Side-chain replacements in a minibinder designed against ribonuclease T1

The target is bacterial ribonuclease T1.

Target sequence: MTRSLLRRAGLLLALALPACAPPGGESAAAPSSPPPITAPAPAAEAAPRTDPRSGLLLVRVSALPREGQEVLRQIAQGGPFRYEKDGSTFGNREGLLPAEVRGYYREYTVPTPGESDRGARRIVCGGRPVTSTAECYYTADHYASFRRVLP

Starting minibinder sequence: DREDELDELLDKLRDQLRELFKKHGVSQGDAQEFRKELWAEIKDLEKHREIDEDVMEEFLEVVQEFLEDDREFSPAAIRRALRRALRVRRR

All structures and changes in binding described here are computational predictions, not laboratory measurements.

The first mutant combines D7Q and D11Q in helix 1 of the starting design, the initial baseline. The binder's Asp7 forms salt bridges with the target's Lys85, Arg118 and Arg122 and a hydrogen bond to its His142, while Asp11 also pairs with Lys85. Predicted affinity relative to the baseline falls sharply, and the mutant has no reliable bound position. Glutamine can hydrogen-bond but carries no charge, so this basic patch probably needs a carboxylate partner, although the shares of the two aspartates cannot be separated.

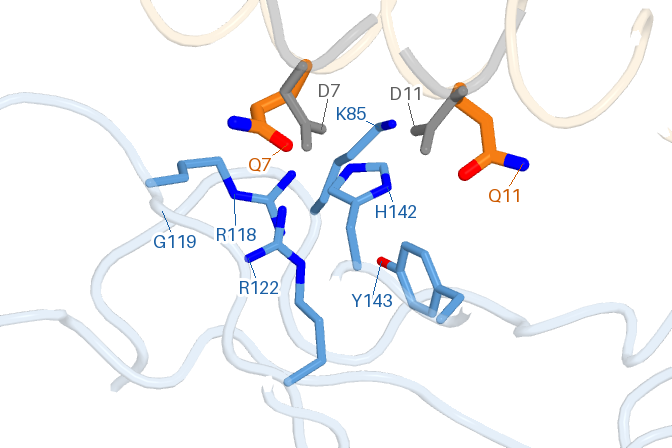
D7Q and D11Q laid onto the baseline pose near target Lys85, Arg118, Arg122 and His142, with old side chains gray, new ones orange and target residues blue. In every panel, a dashed line is a polar contact in that particular model; the description keeps to bonds found in a majority of the models.

D69H and R71Q alter the binder's helix 3 and the following loop, where neither original residue makes a lasting contact with the target. The pair can be regarded as a downgrade to predicted binding. The new residues make no lasting contact either, yet the binder shifts on the target. Local contacts do not explain the loss.

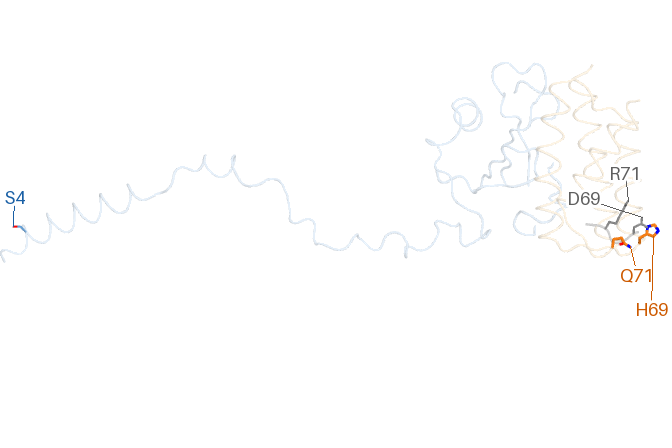
D69H and R71Q, with target Ser4.

E33A replaces a glutamate in helix 2 that has no steady partner on the target. Next to the baseline, this mutant is predicted to bind worse. Ala33 also lacks a partner, but the binder's Arg18 loses its salt bridge to target Glu94, and its Gln32 and Lys36 lose contact with target Leu96 and Ser145, respectively. Binder Glu46 also approaches the like-charged Asp117 of the target. The effect therefore seems indirect.

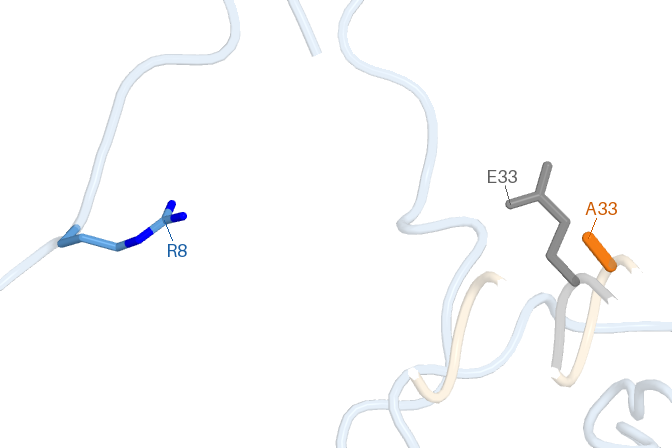
E33A, with target Arg8.

L6F exchanges a helix 1 leucine that does not consistently touch the target. As a result, computed affinity increases, and the mutant becomes the baseline. Phe6 makes no consistent contact either. The larger ring may improve packing within the binder, but the interface itself offers no explanation.

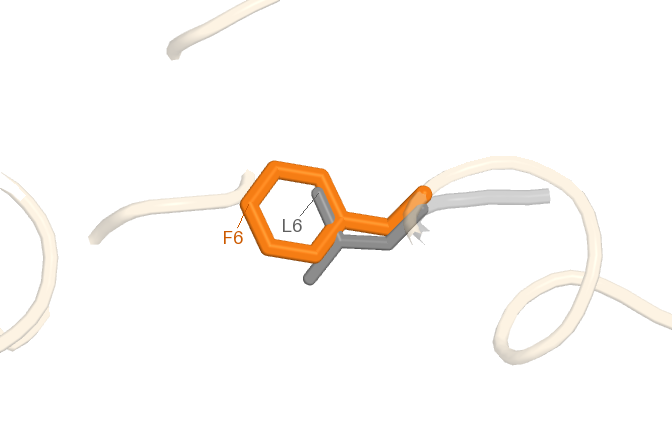
L6F, with no target residue close enough to be drawn.

Q28R and W39K both lie in helix 2. The binder's Gln28 hydrogen-bonds to the target backbone at Glu94 and Gly95, and its Trp39 rests against target Ala120, Asp141 and His142. In the model, these replacements appear to leave the binder much worse at binding, with no dependable placement on the target. A flexible, charged lysine is plausibly a poor substitute for the broad indole surface, but the arginine may also contribute.

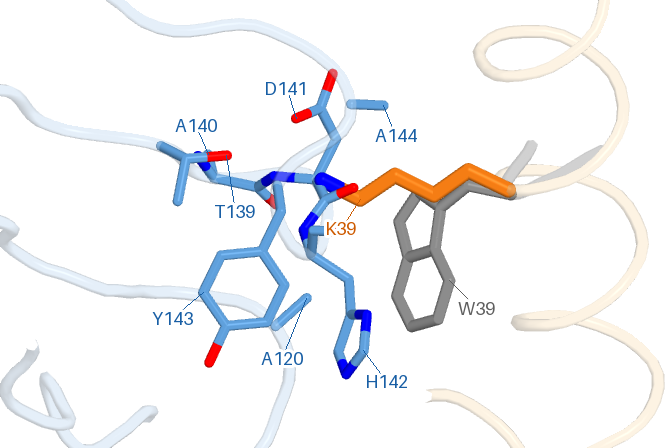
W39K laid onto the baseline pose, with target Ala120, Asp141 and His142.

L86R changes a helix 4 leucine that has no persistent contact with the target. Modelled in the complex, the mutant is seemingly a far weaker binder, and its position is uncertain. Exchanging a hydrophobic side chain for a charged one may disturb the binder's own packing in this sequence, though no interface contact accounts for the result.

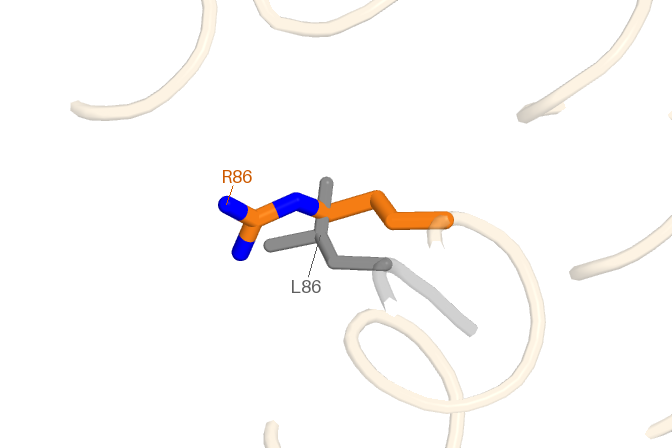
L86R, with no target residue within drawing range.

The next mutant carries D4E and R35A. The binder's Asp4, in helix 1, lies near the like-charged Glu84 of the target, and its Arg35, in helix 2, lies against target Glu94. Predicted affinity falls far below that of the baseline, and no trustworthy complex emerges. Alanine cannot reach as far as arginine, while the longer glutamate might worsen repulsion from Glu84; either could be responsible.

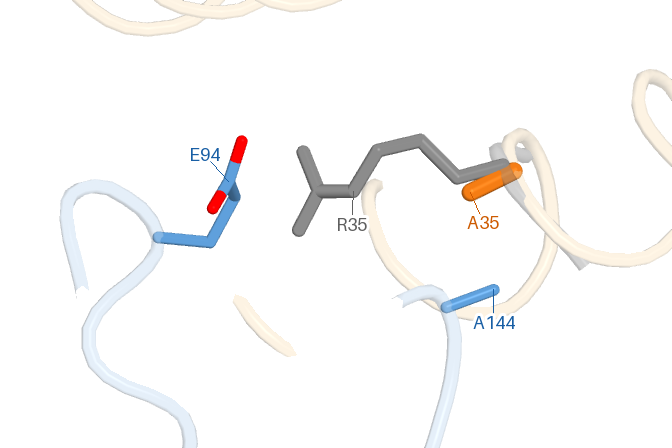
R35A laid onto the baseline pose, with target Glu94 and Ala144.

E3V and R14Y both affect helix 1. The binder's Glu3 touches target Ser116 and Asp117, while its Arg14 packs against target Glu94 and Tyr143 and forms a salt bridge with that glutamate. The pair amounts to a severe downgrade in modelled binding, leaving the binding mode unresolved. Tyrosine offers a packing surface but no positive charge for Glu94, a likely cost that cannot be separated from the effect of Val3.

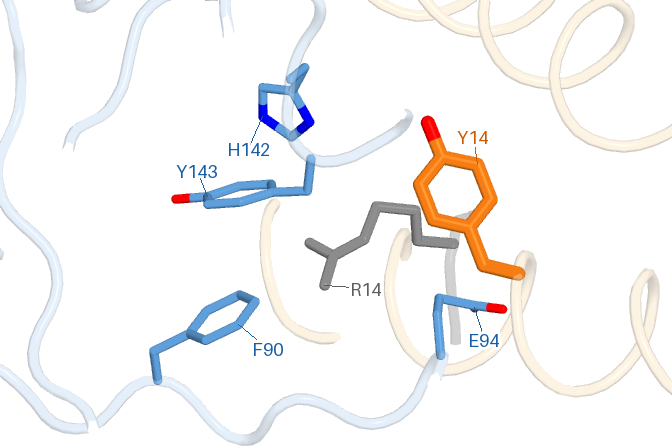
R14Y, with target Phe90, Glu94, His142 and Tyr143.

E3D and R14L address the same binder residues, Glu3 beside target Ser116 and Asp117, and Arg14 against target Glu94 and Tyr143. This mutant is expected to bind much worse than the baseline, and it too lacks a reliable pose. Since position 3 keeps its charge here, suspicion falls more on the loss of Arg14, although the shorter aspartate is not tested alone.

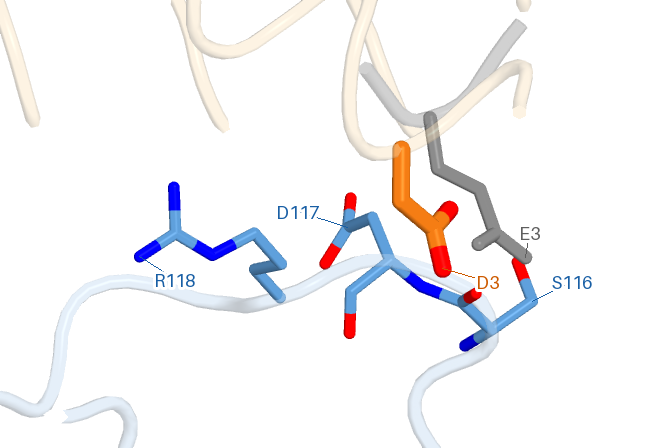
E3D, with target Ser116, Asp117 and Arg118.

E33Q and K36V are made together in helix 2, where the binder's Glu33 has no steady partner and its Lys36 leans on target Ala144. With these replacements, predicted affinity increases, and both pass into the baseline. Gln33 remains without a partner, and Val36 keeps the contact with Ala144. A compact nonpolar side chain may suit the alanine's methyl group, while glutamine, unlike the earlier alanine, preserves the length and polarity of Glu33. Neither replacement can be credited individually.

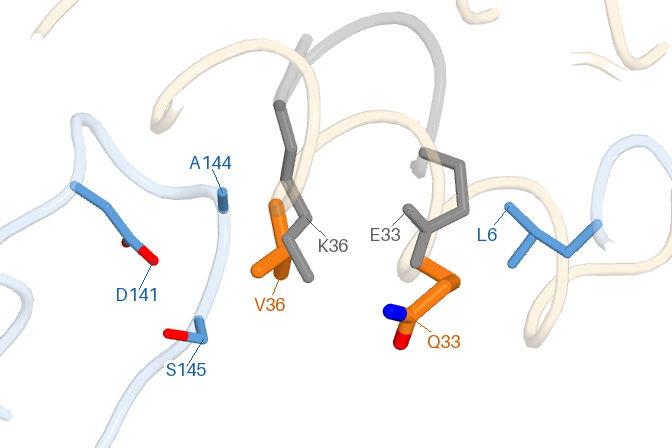
E33Q and K36V, with target Asp141, Ala144 and Ser145.

L86R is next applied to this updated baseline, in which the binder's Leu86 still has no persistent target contact. In the model, it appears to leave the binder far worse at binding. A bound position is obtained this time, but Arg86 does not steadily engage the target, again suggesting an indirect effect.

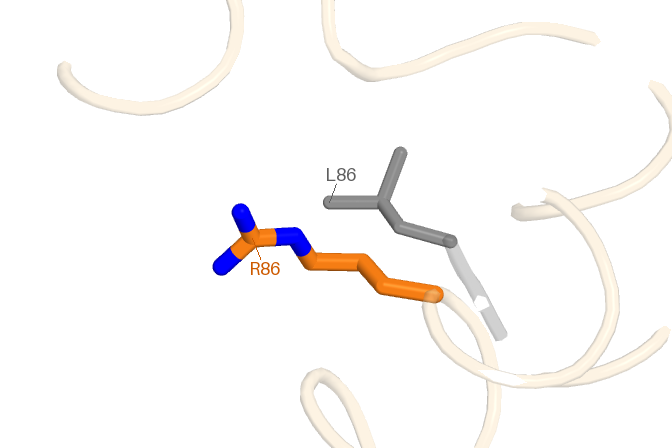
L86R, shown without target residues because none is near enough.

W39A is then paired with L86R. The binder's Trp39 covers target Ala120, Asp141 and His142, whereas Leu86 has no regular partner. The modelled mutant is seemingly a much weaker binder and cannot be placed with confidence. Alanine would leave most of the tryptophan's footprint empty, but L86R alone is already very unfavorable on this baseline, so the cost of W39A is uncertain.

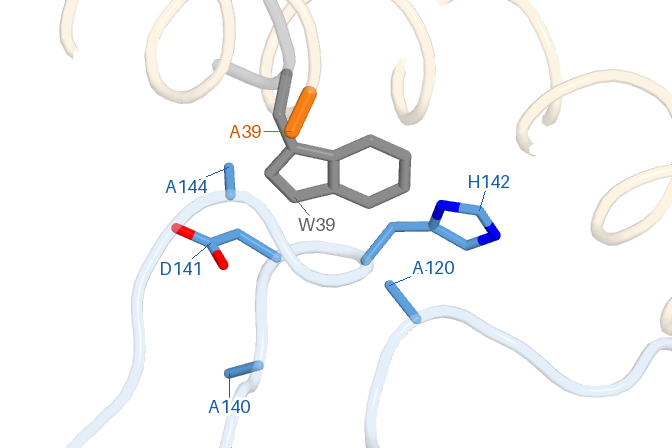
W39A laid onto the baseline pose, with target Ala120, Asp141 and His142.

D44G, in helix 2, is also paired with L86R; neither original residue has a lasting target contact. Computed affinity rises relative to the baseline, and both replacements are carried forward. Neither Gly44 nor Arg86 gains a steady partner. Because L86R alone is strongly unfavorable on the same baseline, D44G makes the difference in this combination. Glycine usually loosens a helix and might let the binder adjust to Arg86, but the contacts do not show this, and D44G is untested on its own.

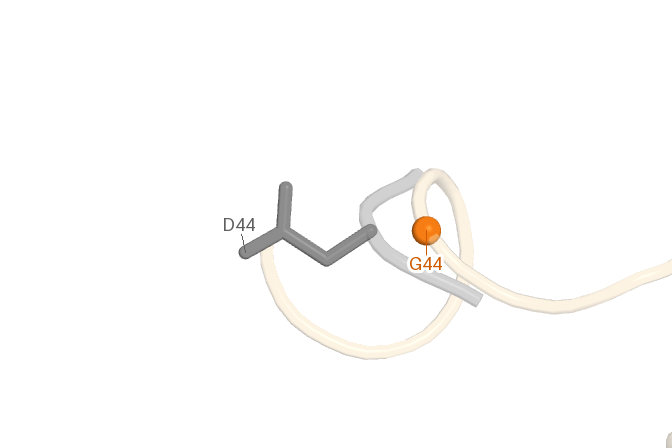
D44G, with no target residue near enough to appear.

D7V and R14S alter helix 1. The binder's Asp7 pairs with target Lys85, Arg118 and Arg122 and hydrogen-bonds to His142, while its Arg14 engages target Glu94 and Tyr143. Together they represent a large downgrade to predicted binding, with no credible pose. Neither valine nor serine can form a salt bridge, so the helix probably loses its hold on both the basic patch and Glu94.

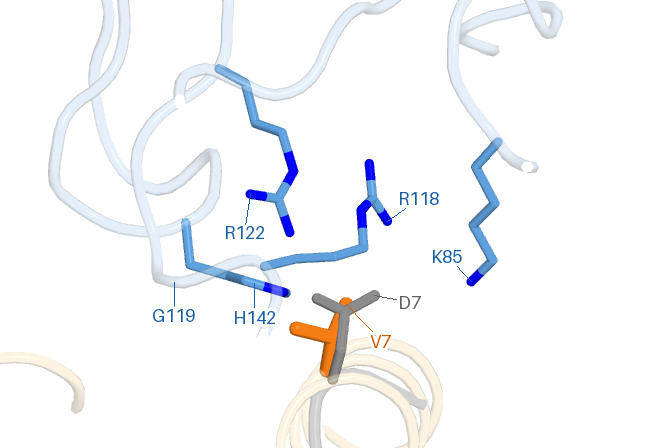
D7V laid onto the baseline pose, with target Lys85, Arg118, Arg122 and His142.

D4A and R14K change the binder's Asp4, which only grazes target Arg118, and its Arg14, which lies against target Tyr143 and pairs with Glu94. Next to the baseline, the mutant is predicted to bind far worse, and its placement is unreliable. Lysine retains the charge but lacks the flat guanidinium group, suggesting that shape and hydrogen-bonding geometry matter at position 14 as well. A contribution from D4A cannot be excluded.

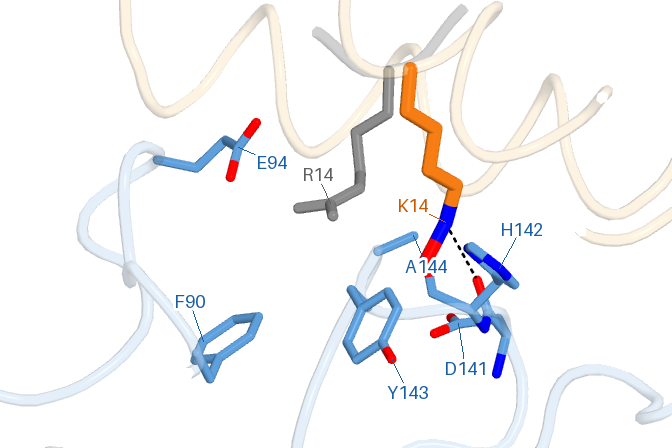
R14K, with target Phe90, Glu94, His142 and Tyr143.

The best design overall carries L6F, E33Q, K36V, D44G and L86R. It is predicted to bind far better than the starting design, through a confidently modelled interface.

Final sequence: DREDEFDELLDKLRDQLRELFKKHGVSQGDAQQFRVELWAEIKGLEKHREIDEDVMEEFLEVVQEFLEDDREFSPAAIRRALRRARRVRRR

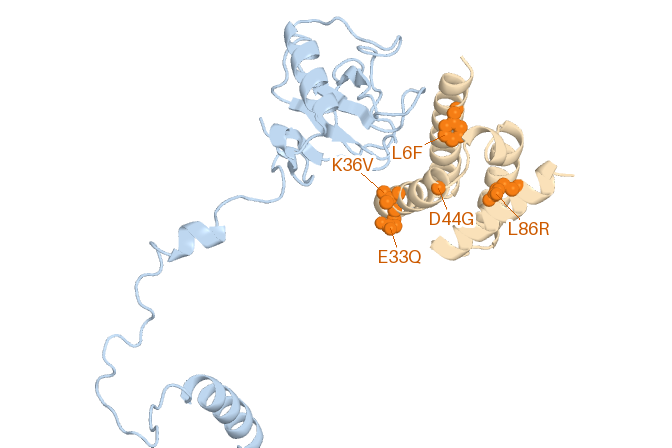
The final complex, with the target pale blue, the binder pale orange and side chains that differ from the start as orange spheres.

Against this target, the predictions favor a binder whose first two helices carry the interface. Helix 1 presents acidic side chains to the basic patch, with Asp7 meeting target Lys85, Arg118 and Arg122, and Glu8 and Asp11 also pairing with Lys85. Binder Leu10 packs against target His142, and arginine appears preferred at position 14, against target Glu94 and Tyr143. On helix 2, the models favor a large aromatic residue at position 39 over target Ala120, Asp141 and His142, and accommodate a small nonpolar one at 36 against target Ala144. Binder Gln28, Gln32 and Arg35 contact the target's Glu94 to Leu96 loop, and binder Lys47 forms salt bridges with target Glu115 and Asp117.

The predictions argue against neutralizing Asp7 and Asp11, shortening Arg35, or replacing Arg14 or Trp39, although each was changed only alongside another residue. They also disfavor alanine at position 33, the D69H and R71Q pair, and Arg86 without Gly44. The predicted gains come from keeping the charged and aromatic center of the interface intact while varying positions at its edge or away from it, where the outcome can depend on the rest of the sequence.